The target is a helix-turn-helix transcriptional regulator from Enterobacterales.

Target sequence: MSIDYAKKLLLIRKSEKLTQQEFADLTGISLSTIKKYETGHQPAGASTMESVIQAEKFKKYAMWLTINETFESAGQISPPLSPDGQENKTSSQSERKIG

Starting antibody Fv, numbered sequentially along each chain: VH: EVQLVESGGGLVQPGGSLRLSCAASGFTFSDYYMNWVRQAPGKGLEWVGEIRSKGYDYTTHYAESVKGRFTISRDDSKNSLYLQMNSLKTEDTAVYYCARELIIITPSGKIVRAWDPWGQGTTVTVSS VL: DIVMTQTPLSLSVTPGQPASISCKSSQSLDDDDEPVSLNWVLQKPGQSPQRLIYEDGIRFSGVPDRFSGSGSGTDFTLKISRVEAEDVGVYYCMQIDKVSTFGQGTKLEIK

Co-folded model of the target and the binder:
Amino acid sequence: MSIDYAKKLLLIRKSEKLTQQEFADLTGISLSTIKKYETGHQPAGASTMESVIQAEKFKKYAMWLTINETFESAGQISPPLSPDGQENKTSSQSERKIG
Amino acid sequence: EVQLVESGGGLVQPGGSLRLSCAASGFTFSDYYMNWVRQAPGKGLEWVGEIRSKGYDYTTHYAESVKGRFTISRDDSKNSLYLQMNSLKTEDTAVYYCARELIIITPSGKIVRAWDPWGQGTTVTVSS
Amino acid sequence: DIVMTQTPLSLSVTPGQPASISCKSSQSLDDDDEPVSLNWVLQKPGQSPQRLIYEDGIRFSGVPDRFSGSGSGTDFTLKISRVEAEDVGVYYCMQIDKVSTFGQGTKLEIK
């Protein structure tokens, strides 16, 4: 899903605590392109994904971005999510209502 | 149970050094960014600094008031966060708290941050 | 750095009455795709800070539903619909970024 890639790229930027302009500078993606995929006006395309994966700071996400897997001993990670944000999308960590 | 417990506070003279510890339990410590916060007597909360997780090269950021004097580190094998305080000044007198930083995807799909839990604090007094 | 300004700094409330606390940021926190988040934190007398609300209106578990948050851009509000004795303490707004900052705090007292 193209929306899933846009959300993954947003999660990378947010976890790194980068502004859109800083992310653009590091990846070579135009600020306009970043604004468009983050607001849902267009999908994050293959060239956008390639630009992020080839940037030195973000190569560590390549495996997670493409196949949803990590390999920490080889330096391949995913952005850190709280148990609420990743493990239980039907409830918050502090408002869990599991039956 | 998710817990943070600070220790190592005490009385120290100006120019002295002190090392604080924050022991974490009940969660995968290595996955999370951590923060130090302090509160001078009768004053509000002041952020001291952050340390990121291993996947982010343990990158640190500091408040200007402590930069160059304080160093945040962590030992993920011991589930422990540290604050090394050097060249202490009387204005460093405070209760020091540690806090775990969360990244949360809200039901609407927004990505937000919050701190939970906070420790109970350890008191540092810098006095002649 | 983003400056967080709270008003009032002190608030005295009759039990059962509502309370409202304002927090203003020096820069918009809602700029699309900015990494900045707003939180509300309570410090009860003699205790460490505790979480109340992350993001506009989402309460942490265990926080009574009489607490609510709202706002966007630079203007944010914490409301307590019916103040109880256990609500006394100092309320802080805060933003979390590379450099995180707190408001000055609002001391809530019972009349």
């Amino acid at each position: 899903m193209s929306i899933d890639y846009a959300k993954k790229l947003l999660l990378i930027r947010k976890s790194e605590k980068l502004t859109q302009q800083e992310f653009a500078d590091l990846t070579g993606i135009s600020l306009s392109t970043i604004k468009k995929y983050e607001t849902g006006h267009q999908p994050a395309g293959a060239s956008t994904m390639e630009s992020v994966i080839q940037a030195e700071k973000f190569k560590k996400y390549a495996m997670w971005l493409t196949i949803n897997e990590t390999f920490e001993s080889a330096g391949q990670i995913s952005p850190p999510l709280s148990p609420d944000g990743q493990e239980n999308k039907t409830s918050s960590q502090s408002e869990r209502k599991i039956g | 149970e998710v817990q943070l417990v600070e220790s190592g506070g005490g009385l120290v003279q100006p120019g002295g050094s002190l090392r604080l510890s924050c022991a974490a339990s009940g969660f995968t410590f290595s996955d999370y960014y951590m923060n130090w916060v302090r509160q001078a007597p009768g004053k509000g909360l002041e952020w001291v600094g952050e340390i990121r997780s291993k996947g982010y090269d343990y990158t640190t950021h500091y408040a200007e008031s402590v930069k160059g004097r304080f160093t945040i580190s962590r030992d993920d094998s011991k589930n422990s966060l540290y604050l090394q305080m050097n060249s202490l000044k009387t204005e460093d007198t405070a209760v020091y708290y540690c806090a775990r930083e969360l990244i949360i995807i809200t039901p609407s799909g927004k990505i937000v941050r919050a701190w939970d839990p906070w420790g109970q604090g350890t008191t540092v007094t810098v006095s002649s | 750095d983003i400056v967080m300004t709270q008003t009032p700094l002190s608030l005295s409330v009759t039990p059962g009455q509502p309370a409202s606390i304002s927090c203003k940021s020096s820069q918009s926190l809602d700029d699309d795709d900015e990494p900045v988040s707003l939180n509300w934190v309570l410090q009860k007398p003699g205790q460490s800070p505790q979480r109340l609300i992350y993001e506009d209106g989402i309460r942490f578990s265990g926080v009574p539903d009489r607490f609510s948050g709202s706002g966007s851009g630079t203007d944010f509000t914490l409301k307590i619909s019916r103040v109880e004795a256990e609500d006394v303490g100092v309320y802080y707004c805060m933003q979390i970024d590379k450099v995180s900052t707190f408001g000055q705090g609002t001391k809530l007292e019972i009349k």

Every structure and outcome here is a prediction, and none rests on a binding measurement.

The first candidate pairs heavy-chain R113S in CDR-H3 with light-chain K98Y in CDR-L3, and computed binding goes down sharply. In the starting design, both original side chains lie against target K17. The arginine also hydrogen-bonds to the backbone of target K14 and S15, and the lysine forms a salt bridge with target E22. The variant has no reliable bound structure, and the two effects cannot be separated. The starting design remains the incumbent.

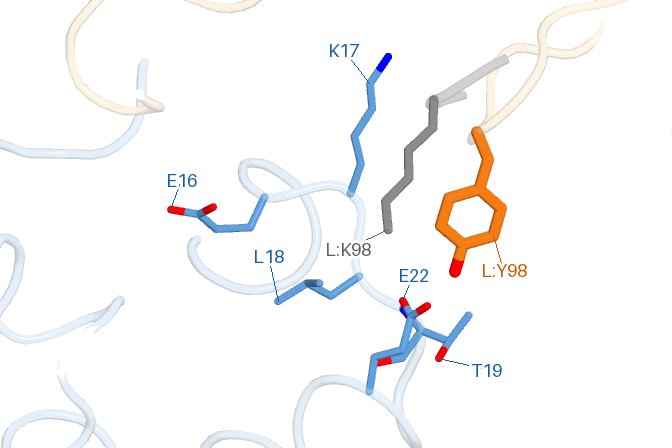
Light-chain K98Y, with the old side chain in gray, the new one in orange, and target E16, K17, L18, T19 and E22 in blue. Only one of the repeated predictions is pictured each time, with dashes for its possible hydrogen bonds; the text follows the consensus of the predictions, so the two can differ.

Heavy-chain E101S, in CDR-H3, is predicted to be very harmful and is dropped. The glutamate forms a salt bridge with target K17, which a short, neutral serine cannot do. Losing that charge pair is the likely cause, although the new complex is too uncertain to inspect.

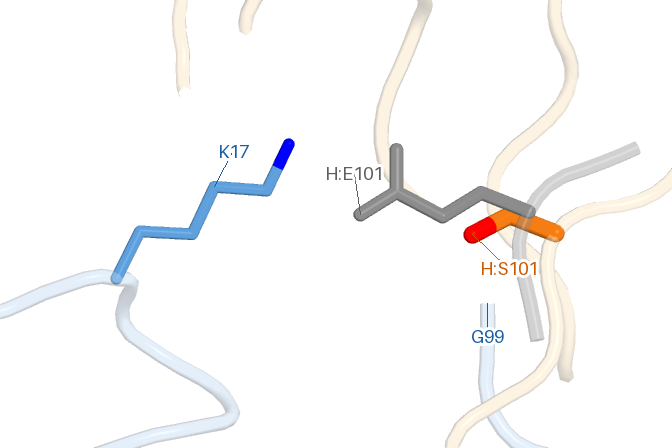
Heavy-chain E101S, shown with target K17 and G99.

Heavy-chain Y56H, in CDR-H2, leaves computed binding about level. Tyrosine hydrogen-bonds to target S15 and Y61 and rests against both, along with E16, I77 and P80. In a shifted pose, histidine hydrogen-bonds to target E16 and Y61 and contacts P80, suggesting that a smaller polar ring can do similar work. The incumbent keeps tyrosine.

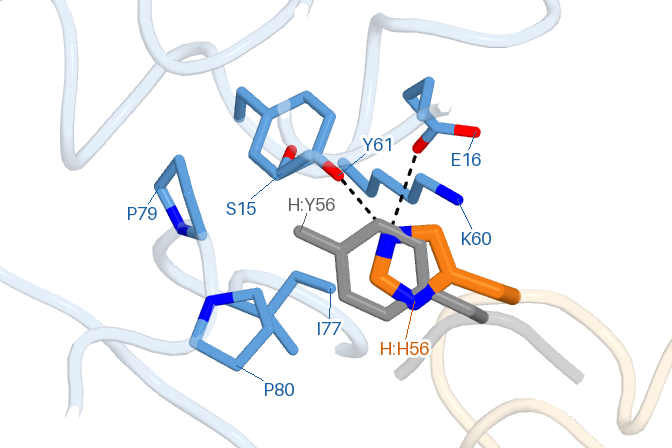
Heavy-chain Y56H among target S15, E16, Y61, I77 and P80.

With heavy-chain I111F in CDR-H3 and light-chain Y54T in the framework, computed binding goes down. The isoleucine nestles against L10, L11 and K14 on a target helix, while the tyrosine only grazes target D84. A rigid ring may fit that helix less well, but the variant cannot be placed with confidence and either substitution could be responsible. Neither is kept.

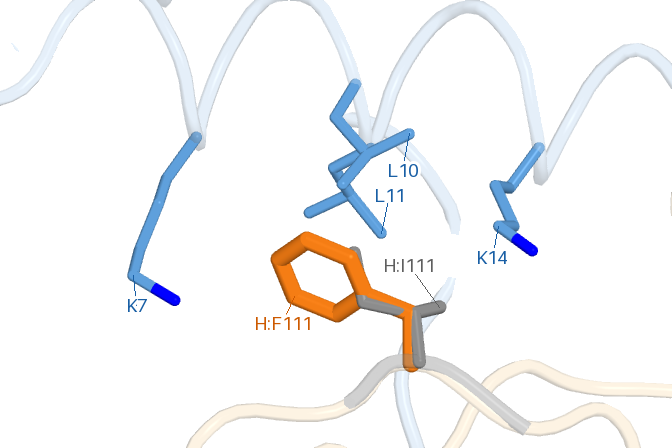
Heavy-chain I111F beside target K7, L10, L11 and K14.

Light-chain S61Q, in CDR-L2, is predicted to be harmless but brings no gain. The pose moves, yet neither serine nor glutamine holds a lasting contact with the target, which fits the flat result. The incumbent stays.

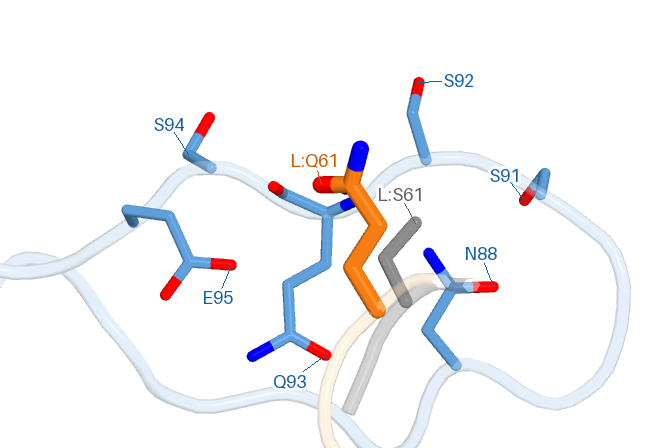
Light-chain S61Q, with target N88 and S91 through E95.

Light-chain D33Y, in CDR-L1, is predicted to be helpful, and this candidate becomes the incumbent. Aspartate hydrogen-bonds to target Q20 and, through its backbone, to R13. Tyrosine instead leans on target T39 as the binder repositions. Heavy-chain G109 gains a backbone hydrogen bond to target K7, and light-chain D32 and E34 meet target Q20 and L10, respectively, while light-chain P35 leaves target K17. The benefit may owe more to this rearrangement than to the ring itself.

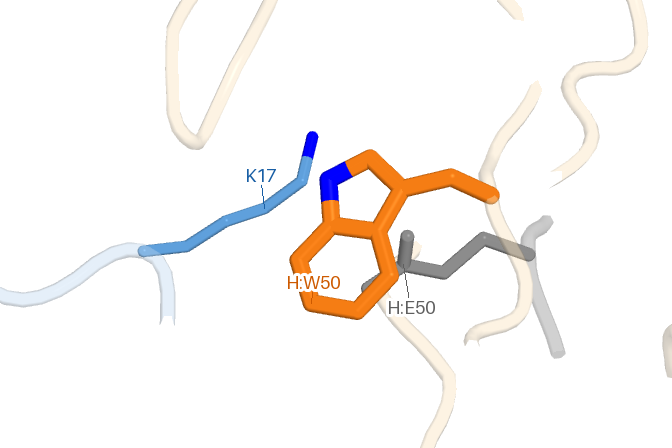
Heavy-chain E50W next to target K17.



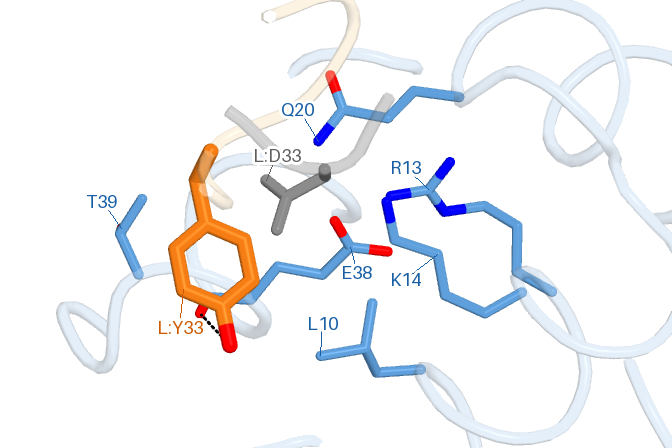
Light-chain D33Y, shown with target R13, K14, Q20 and T39.

Computed binding goes up with heavy-chain R113F, which is carried forward. Arginine hydrogen-bonds to the backbone of target K14 and S15 but puts a positive charge beside target K17. Phenylalanine gives up those bonds and still lies against that lysine, so keeping bulk while removing repulsion plausibly explains the gain. The pose also adjusts: light-chain P35 settles onto target K17, L18 and T19, and light-chain E34 loses its packing against target L10 and K14.

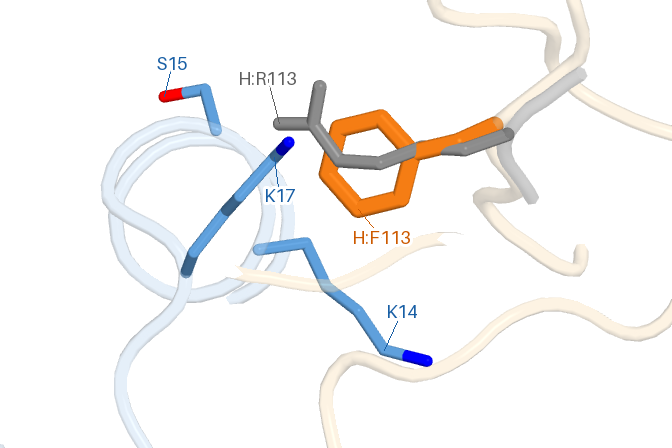
Heavy-chain R113F alongside target K14, S15 and K17.

Light-chain S61W makes little difference to computed binding and is not adopted. In the current incumbent, serine hydrogen-bonds to the backbone of target K89. Tryptophan spreads over target Q86, K89 and T90, while heavy-chain I103 gains a backbone hydrogen bond to target S82 and heavy-chain I104 reaches target D84. The contacts do not explain why these additions bring no benefit.

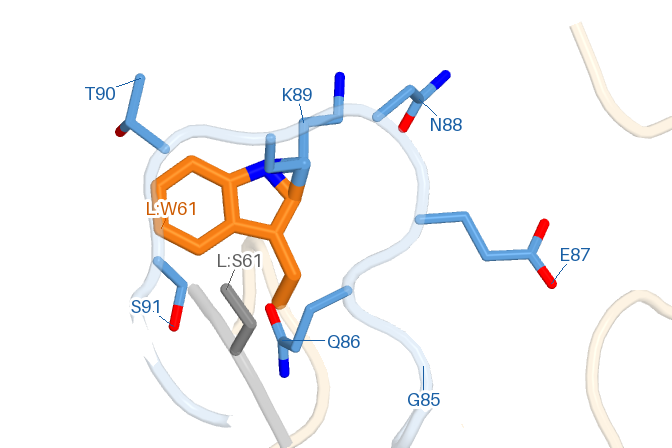
Light-chain S61W, with the target stretch from G85 to S91.

Combining heavy-chain Y33W in CDR-H1 with heavy-chain F113Q is predicted to be harmful. Tryptophan keeps the tyrosine's contact with target K17 but loses its hydrogen bond to the target S15 backbone. Glutamine trades packing on target K17 for a bond to the target K14 backbone. As the pose shifts, heavy-chain R52 lets go of target E16 and K17, and new contacts from heavy-chain Y32 to target P80 and L81 apparently fail to compensate. Neither substitution can be blamed alone, and the incumbent stands.

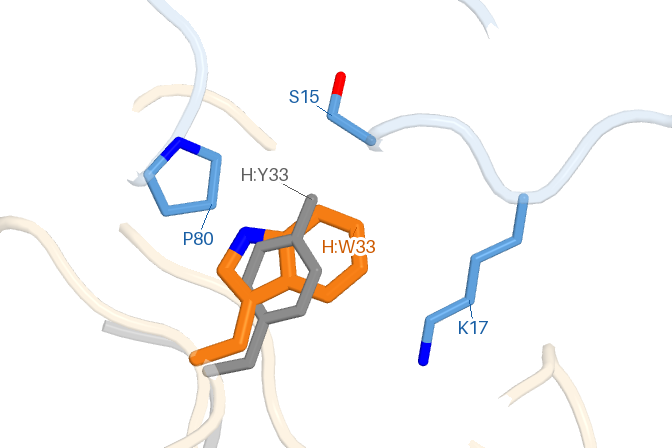
Heavy-chain Y33W near target S15, K17 and P80.

Light-chain D97G and K98R come together in CDR-L3, and computed binding goes up by a large margin. Both enter the incumbent. Glycine preserves the aspartate's backbone hydrogen bond to target K17. Arginine retains the lysine's packing on target K17 and salt bridge with target E22, and adds a hydrogen bond to the K17 backbone. In the adjusted pose, heavy-chain F113 also meets target K14. Arginine's branched tip may serve both partners while glycine lets the loop relax, but their separate shares are unknown.

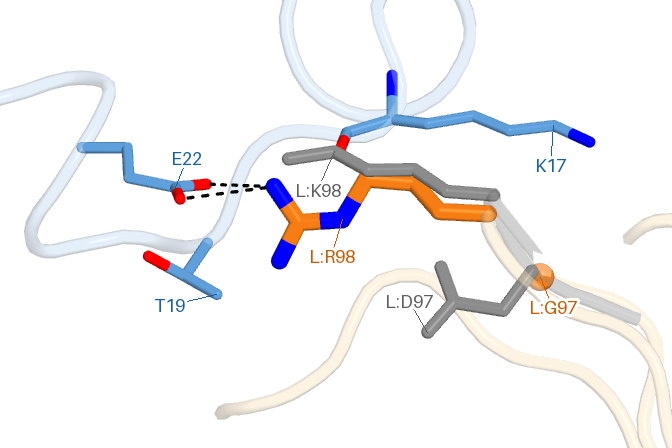
Light-chain D97G and K98R, with target K17, T19 and E22.

Heavy-chain R52S, in CDR-H2, sends computed binding down and is set aside. Arginine hydrogen-bonds to the target E16 backbone and runs alongside target K17, whereas serine seems too short to keep any contact. The binder shifts, separating heavy-chain Y33 from target P80 and heavy-chain Y56 from target I77.

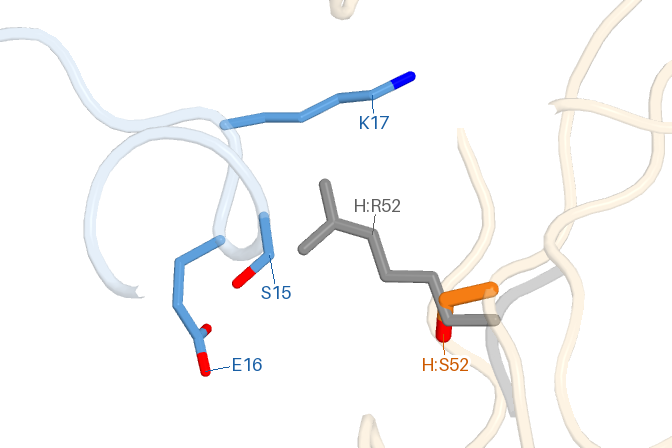
Heavy-chain R52S, shown with target S15, E16 and K17.

The CDR-H3 substitution heavy-chain I104L is predicted to be harmless, with no advantage over the incumbent. Both isomers only brush target L81 and S82, and leucine also skims D84. Side-chain shape probably matters little with such light contact, and isoleucine stays.

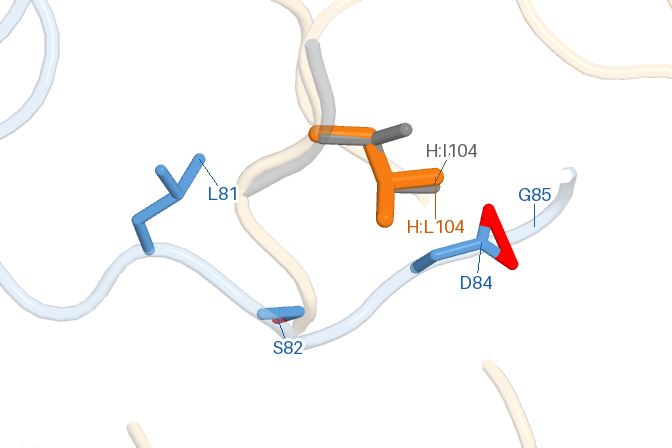
Heavy-chain I104L near target L81, S82, D84 and G85.

Light-chain Y33D restores the starting residue, and computed binding is essentially unchanged. Either side chain now makes only glancing contact with target T19. The pose moves, bringing heavy-chain I104 and P107 against target G85 and Q86, and light-chain S61 against target N88. Tyrosine is retained, though its earlier advantage appears to depend on the surrounding residues and pose.

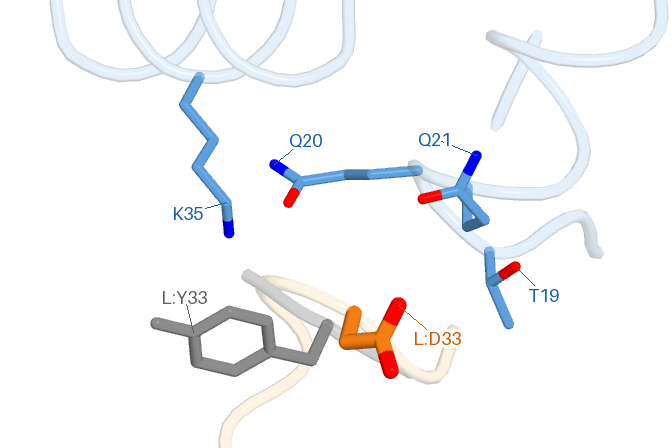
Light-chain Y33D, with target T19, Q20, Q21 and K35.

For heavy-chain I111F together with light-chain R98G, computed binding goes down. Phenylalanine still covers target K7, L10 and L11 and reaches L81, but loses the isoleucine's packing and backbone hydrogen bond with target K14. Heavy-chain I105 also comes off target L81. Glycine forfeits the arginine's salt bridge with target E22 and its hydrogen bond to target K17, which it scarcely reaches. Either set of losses could account for the decline, and neither substitution is kept.

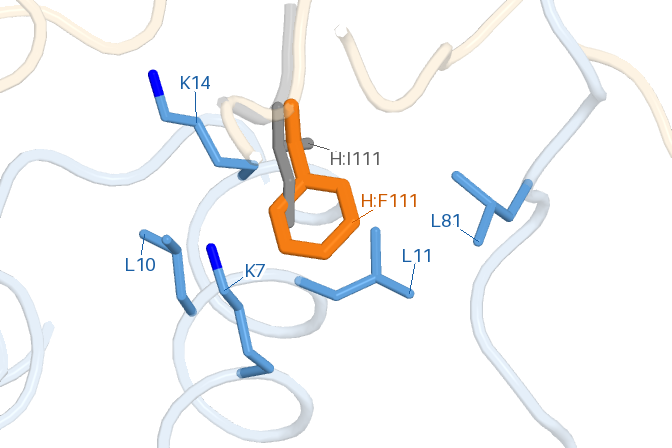
Heavy-chain I111F among target K7, L10, L11, K14 and L81.

The best design overall carries heavy-chain R113F and light-chain D33Y, D97G and K98R. Its predicted binding is far better than that of the starting design, and its interface is modelled with confidence.

Final Fv: VH: EVQLVESGGGLVQPGGSLRLSCAASGFTFSDYYMNWVRQAPGKGLEWVGEIRSKGYDYTTHYAESVKGRFTISRDDSKNSLYLQMNSLKTEDTAVYYCARELIIITPSGKIVFAWDPWGQGTTVTVSS VL: DIVMTQTPLSLSVTPGQPASISCKSSQSLDDDYEPVSLNWVLQKPGQSPQRLIYEDGIRFSGVPDRFSGSGSGTDFTLKISRVEAEDVGVYYCMQIGRVSTFGQGTKLEIK

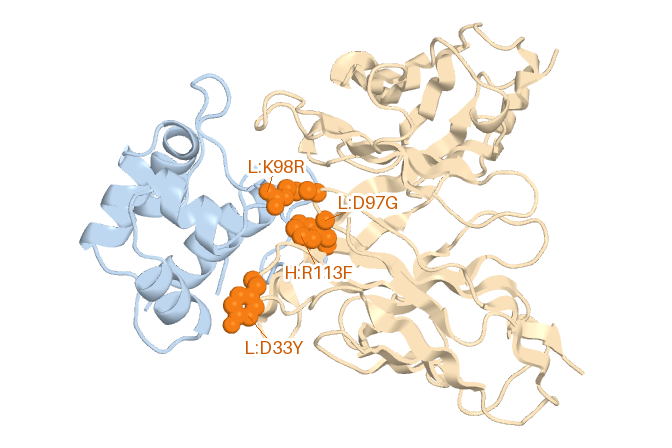
The whole final complex, with the target in pale blue, the binder in pale orange and side chains that differ from the start as orange spheres.

The predictions favor a binder built around target K17. Heavy-chain E50 and E101 supply negative charges for its tip, while heavy-chain Y33, R52 and F113 and light-chain P35 and R98 pack around it. Heavy-chain position 113 does better with a neutral aromatic ring than with arginine. Long polar side chains suit the positions that reach the target backbone: heavy-chain Y33 to S15, heavy-chain R52 to E16 and light-chain R98 to K17. That last arginine also pairs with target E22 and is favored together with light-chain G97.

Farther out, the preferred design places hydrophobic heavy-chain I111 on the target helix from K7 to K14, heavy-chain I103 and I105 by target P80 and L81, and a hydrogen-bonding ring at heavy-chain position 56. Light-chain position 61, heavy-chain position 104 and, in the final setting, light-chain position 33 tolerate the changes tried. The predictions argue against removing either acid beside target K17: like heavy-chain E101S, heavy-chain E50W in CDR-H2, tried on the starting design and not kept, is predicted to be very harmful and yields no dependable complex, probably because a bulky neutral ring replaces a salt bridge. They also disfavor shortening heavy-chain R52. Phenylalanine at heavy-chain position 111 and loss of the positive charge at light-chain position 98 look unfavorable too, though that evidence comes only from paired substitutions.